# Designing a minibinder against a Microbacteriaceae cyclophilin-like fold protein

This site asked a binder to cover aromatic side chains without stranding the polar groups among them. On the target, a cyclophilin-like fold protein from Microbacteriaceae, F44, W76, Y91 and W92 shared the surface with acidic E48 and D88, the amides of N45 and N93, and loop backbone available for hydrogen bonding.

Target sequence: MPDSNGTPITLTIDDQVITATLHDNPAANALAQQLPLTLTFDDFNSVEKIATLASPPSMDGMPTGADPEIGDIGLWAPGGNLVLYYGDVGYWNGIARLGTFDDVAAIKALSGPFTVTITTQ

Starting binder, 68 residues: GLTDKELSNKFLMAIRSIAYNPDFEEAAAEWVKTLSKERQKLVLKIAEKYANPPEVAKLLERLKEIVQ

This is the structural model for those sequences.
Amino acid sequence: MPDSNGTPITLTIDDQVITATLHDNPAANALAQQLPLTLTFDDFNSVEKIATLASPPSMDGMPTGADPEIGDIGLWAPGGNLVLYYGDVGYWNGIARLGTFDDVAAIKALSGPFTVTITTQ
Amino acid sequence: GLTDKELSNKFLMAIRSIAYNPDFEEAAAEWVKTLSKERQKLVLKIAEKYANPPEVAKLLERLKEIVQ
Repeated sequence: MPDSNGTPITLTIDDQVITATLHDNPAANALAQQLPLTLTFDDFNSVEKIATLASPPSMDGMPTGADPEIGDIGLWAPGGNLVLYYGDVGYWNGIARLGTFDDVAAIKALSGPFTVTITTQ
Repeated sequence: GLTDKELSNKFLMAIRSIAYNPDFEEAAAEWVKTLSKERQKLVLKIAEKYANPPEVAKLLERLKEIVQ
């Protein structure tokens, strides 16, 4: 049986496949119900890659904010954004922690906008 | 123009950038001065709700001065 703490997912970028896991929380579960998704990410402040969701999860049932860690998948609620964190961001109200992704170095190394197809495993 | 939601997110993303480039504090304060009084009050309210890192504390002080 899969780990009940999360939903295994895959981030596919051209020929790269990066494994990841969504947490079992209300916002992450709402995102999981939308998969598969294809999103275009771009860099923000050399600490995160950020994409805009058409139907962003709400913060209902989530803490008011979070201090994301490198390797986290997050939501930036004010912008309706899905975020891949690869640098230190600090605590902000409006951040929800949705999951984690593997191979942070691969994400950090990408230049310019890139497209990710996100699927369940 | 921008809706209030779009303005609020644009402002929040700008103040988040202060942590990585402190020179953005002056630019953000100058930009706020160009807004209508109604929108200046909006951005102060948004900063008070969402701003957490100490890097933005100086901007909050300046925003309170701008919004009279």

Binder helix 1 supplied most of the initial contacts, while helix 3 and the following loop met the target around Y91 to G94. All structures were computed, and every binding outcome was judged from those models rather than measured. Each mutant was built on and compared with the current lead, at first the starting design. Mutations always refer to the binder.

## The W92 loop and the W76 patch

P53R was predicted to bind far worse. The binder's loop proline had rested against target W92, and with arginine there the complex could not be modelled reliably. Replacing a compact, rigid ring with a long, flexible side chain may have disturbed the local fit.

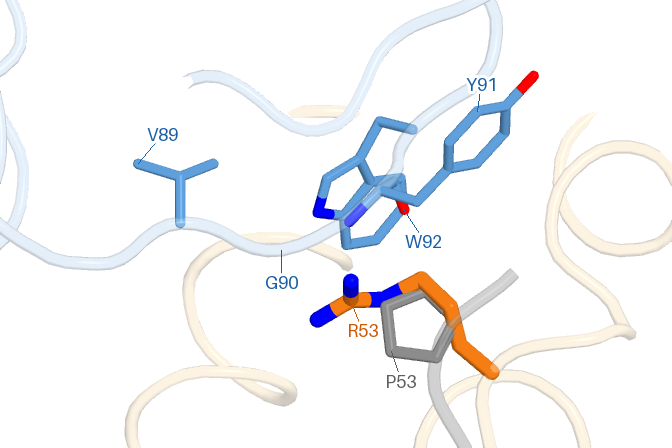
P53R overlaid on the earlier pose near target V89, G90, Y91 and W92, with the old side chain gray, the new one orange and target residues blue. Only one of the repeated predictions is pictured each time, with dashes for its possible hydrogen bonds; the text follows the consensus of the predictions, so the two can differ.

N9H left predicted binding about the same. In helix 1, asparagine had hydrogen-bonded to target W76 and the G79 backbone while touching P78 and G79. Histidine gave up the backbone bond, kept the rest and added packing against W76, apparently an even trade. The current lead kept asparagine.

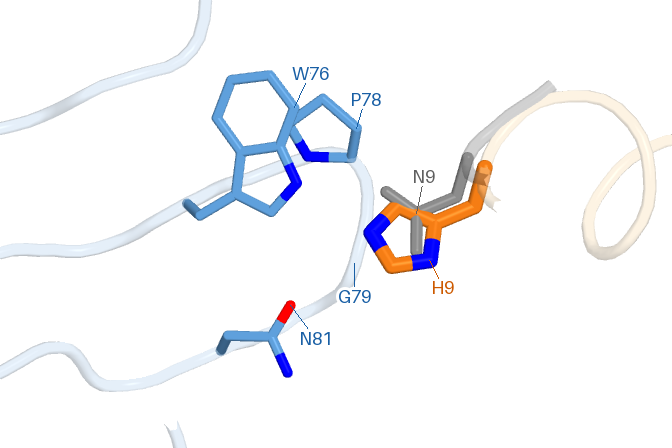
N9H beside target W76, P78, G79 and N81.

M13R was predicted to bind worse. The helix 1 methionine had spanned target F44 and W76, whereas arginine touched only F44. Binder N9 also lost its hydrogen bond to W76 and its contact with G79, and binder Y20 lost its bond to the target's D88 backbone. A charged tip probably suited this aromatic patch poorly.

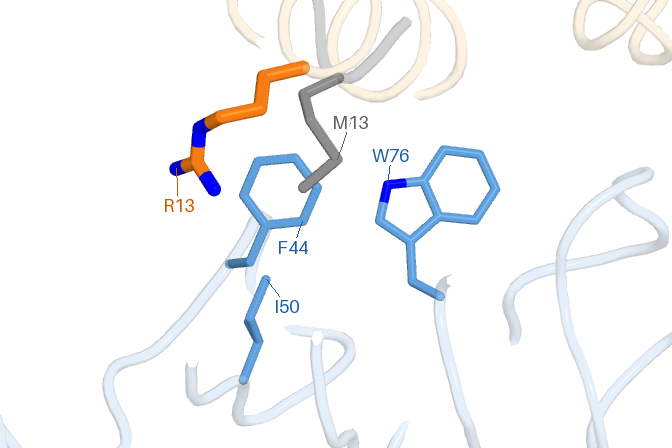
M13R with target F44, I50 and W76.

With P53W, predicted binding was far worse. Tryptophan might have stacked on target W92 where the loop proline had sat, but no dependable binding mode emerged. The bulky ring may have been hard to accommodate.

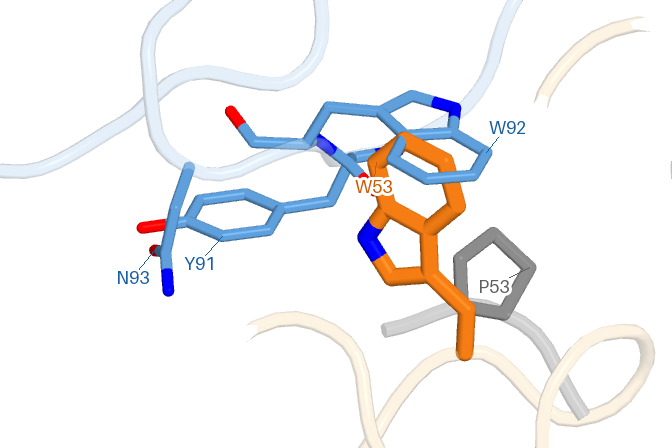
P53W superimposed on the earlier pose, near target Y91, W92 and N93.

L12Y was also predicted to bind far worse, and its placement on the target was uncertain. Leucine in helix 1 had nestled against target W76 and P78, a spot that may have lacked room for a longer, hydroxyl-bearing ring.

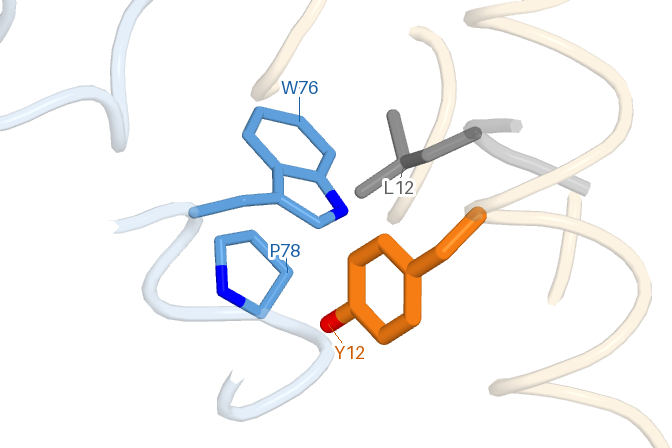
L12Y next to target W76 and P78.

## From E48 to F44 and D88

R16Y+Y20A+K49Y was predicted to bind far worse and gave no trustworthy complex. In helix 1, R16 had lain against target F44, W76 and W92 and formed a salt bridge with E48, while Y20 had touched target N45 and V47 and bonded to the D88 backbone. Binder K49, in helix 3, had bonded to target N93 through its own backbone. The effects of the three mutations could not be separated.

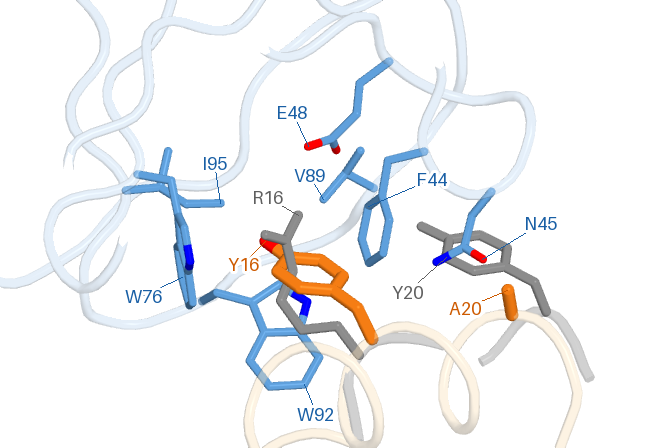
R16Y+Y20A laid onto the earlier pose, with target F44, N45, E48, W76, V89, W92 and I95.

R16L alone was predicted to bind far worse, again without a reliable pose. Leucine offered a nonpolar surface to the target's aromatic rings but could not pair with E48. Arginine probably suited the position because its long chain and flat, charged tip could serve both.

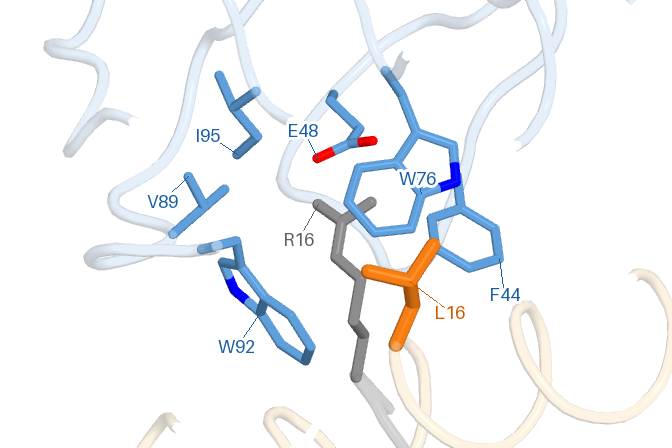
R16L among target F44, E48, W76, V89, W92 and I95.

For M13L, the prediction was worse binding. Leucine still touched target F44 and W76, but binder Y20 lost its bond to the D88 backbone. As with arginine at this position, the helix may have sat differently without methionine's flexible, nonpolar chain.

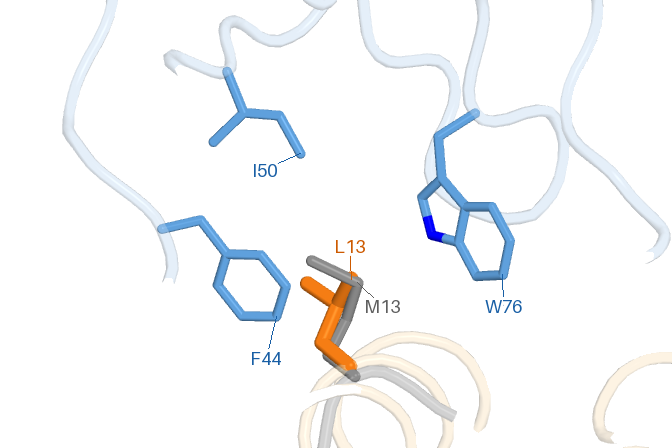
M13L facing target F44, I50 and W76.

Y20H was predicted to bind worse. Histidine preserved tyrosine's packing against target N45 and V47 but made no hydrogen bond to the D88 backbone, suggesting that this polar contact mattered.

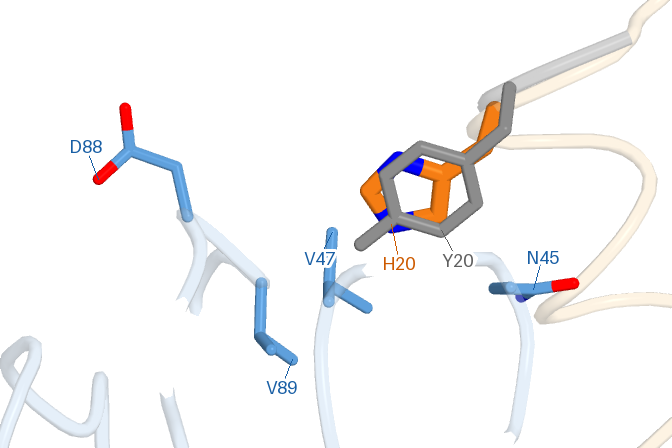
Y20H near target N45, V47, D88 and V89.

## Helix 1 and the binder loop around W92

I15L was predicted to bind better and became the current lead. Isoleucine in helix 1 had packed against target W92; leucine only grazed it, while A51 in the binder's loop came into contact with that ring. Leucine favors helices more than isoleucine does, and it may also have let the loop settle closer.

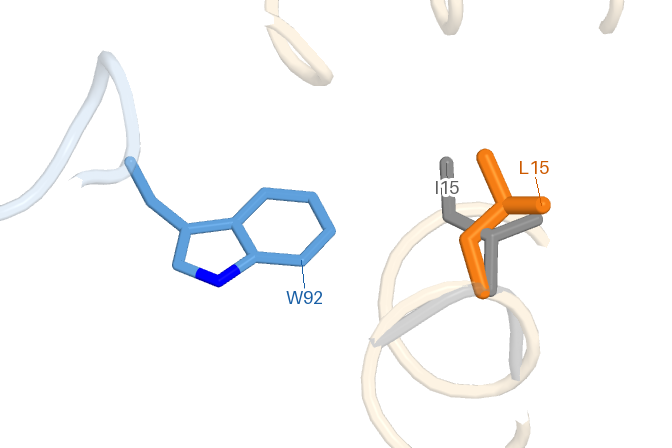
I15L alongside target W92.

K5Y+R16K+S17I, all in helix 1, was predicted to bind far worse. Where K5 had hardly reached target P78, tyrosine packed against it and bonded to its backbone. Lysine at 16 kept the aromatic contacts but lost the E48 salt bridge, and isoleucine at 17 traded serine's hydrogen bond to target N45 for contact with F44.

Elsewhere, binder N52 gained a bond to the target's N93 backbone as binder Y50 lost one, and binder Y20 and A51 left target V47 and W92, respectively. The missing salt bridge was a plausible cause, given R16L, but this mutant did not isolate it.

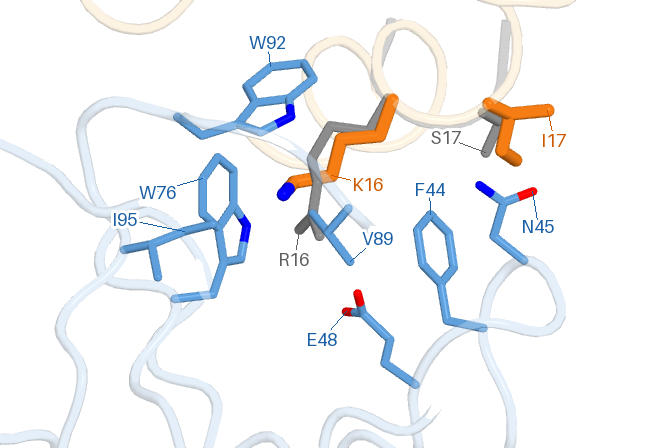
R16K+S17I with target F44, N45, E48, W76, V89, W92 and I95.

A51V was predicted to bind better and was carried forward with I15L. The loop alanine had packed against target W92, yet valine scarcely touched it, so the contacts did not explain the gain.

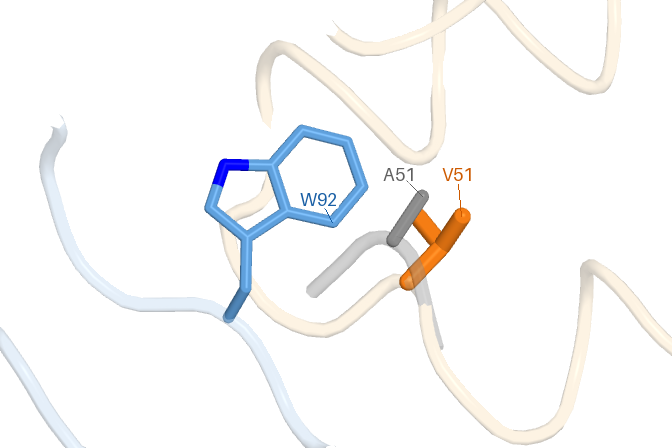
A51V in the vicinity of target W92.

Y20Q+Y50D+P53K was predicted to bind better and became the current lead. Glutamine at 20 retained the contacts with target N45 and V47 and the D88 backbone bond, dropping a bond that tyrosine had by then formed to the V89 backbone. In helix 3, Y50 had touched target P78, N93 and G94 and shared a backbone bond with N93; aspartate merely brushed N93. Proline 53 by then only skimmed target Y91, whereas lysine bonded to its backbone and lay against W92.

Binder L15 and A19 also gained packing on W92, while binder K49 lost its bond to N93 and binder N52 left Y91. Contact thus shifted from helix 3 toward W92, though no single mutation could be credited.

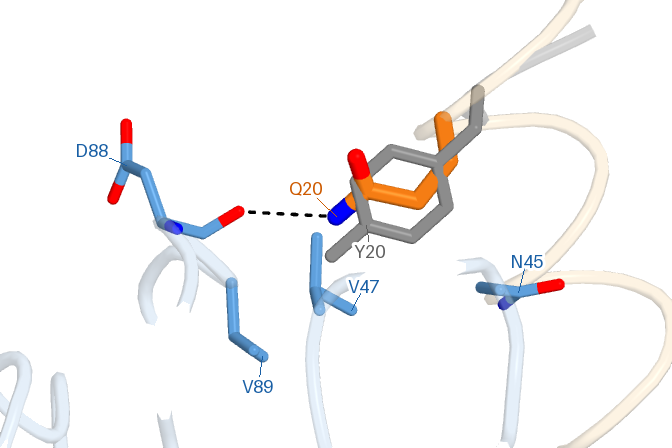
Y20Q beside target N45, V47, D88 and V89.

## Y91, the aromatic surface and helix 3

L15R was predicted to bind far worse, with no convincing docked arrangement. Leucine had been packing against target W92, and a long, charged side chain probably fitted poorly where isoleucine and leucine had both been accommodated.

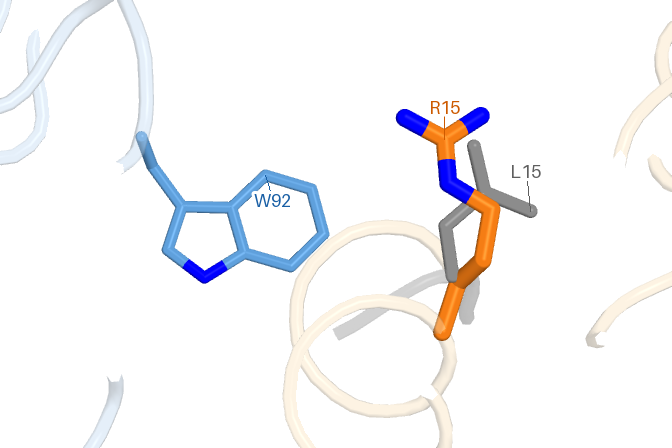
L15R near target W92.

K53R gave far worse predicted binding. Arginine reproduced lysine's bond to the target's Y91 backbone and its packing on W92, so the contacts left the drop unexplained. It did echo the earlier P53R result.

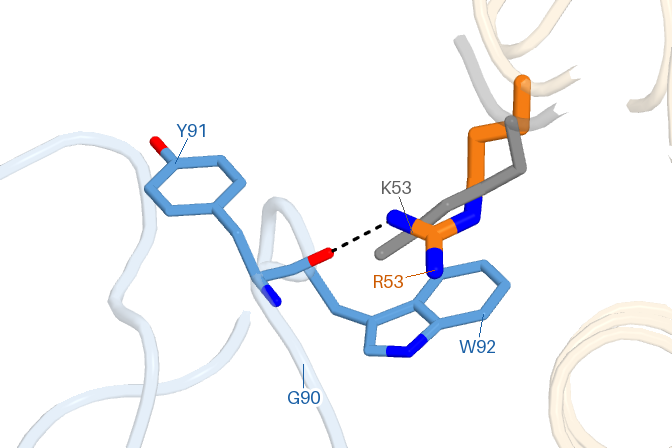
K53R with target G90, Y91 and W92.

M13T was predicted to bind far worse and could not be placed with confidence. Threonine is short, polar and less suited to a helix, and it probably could not span target F44 and W76 as methionine had.

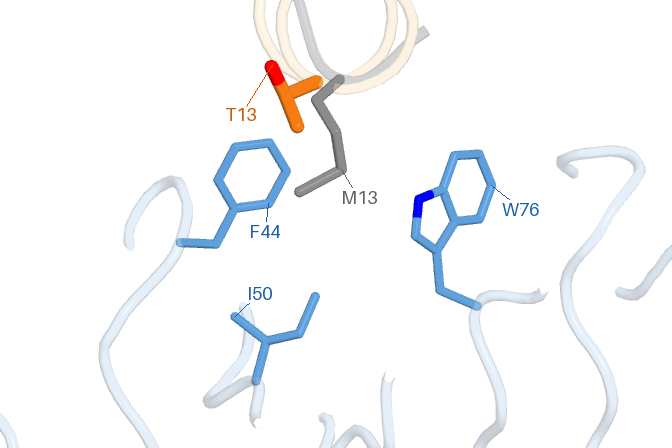
M13T mapped onto the earlier pose, with target F44, I50 and W76.

L44I made no appreciable difference to predicted binding and was not kept. Neither side chain at this helix 3 position made lasting contact with the target, although binder A19 lost its packing on target W92.

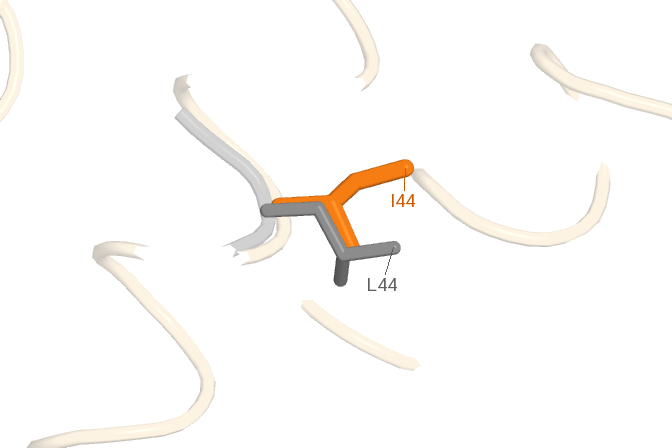
L44I, with no target residue close enough to be drawn.

## What the target wants from a binder

The best design carried I15L+Y20Q+Y50D+A51V+P53K. It was predicted to bind far better than the starting design, with a confidently modelled interface.

Final binder: GLTDKELSNKFLMALRSIAQNPDFEEAAAEWVKTLSKERQKLVLKIAEKDVNKPEVAKLLERLKEIVQ

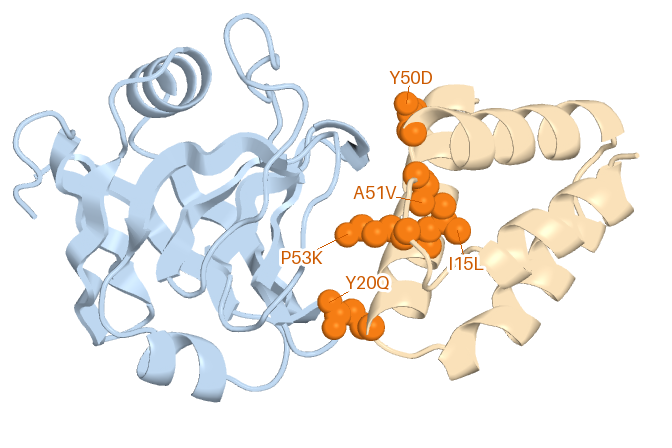
The final complex, with the target pale blue, the binder pale orange and the side chains that differ from the start as orange spheres.

The predictions favored an interface carried by helix 1. At its center were binder R16, pairing with target E48 amid the aromatic rings, flexible M13 across target F44 and W76, and aliphatic L12 against target W76 and P78. Polar contacts flanked them: asparagine or histidine at 9 bonding to target W76, serine at 17 bonding to target N45, and a side chain at 20 able to bond to the target's D88 backbone, as tyrosine and glutamine did.

Around target W92, the favored arrangement combined nonpolar binder L15 and A19 with K53, which also bonded to the target's Y91 backbone. Valine was preferred to alanine at 51. Q20, D50 and K53 were supported only as a set, in which most helix 3 contact proved dispensable.

The predictions argued against replacing R16 or M13, and against tyrosine at 12, arginine at 15, histidine at 20, and arginine or tryptophan at 53. Even conservative swaps such as M13L and K53R were predicted to weaken binding while keeping their own contacts.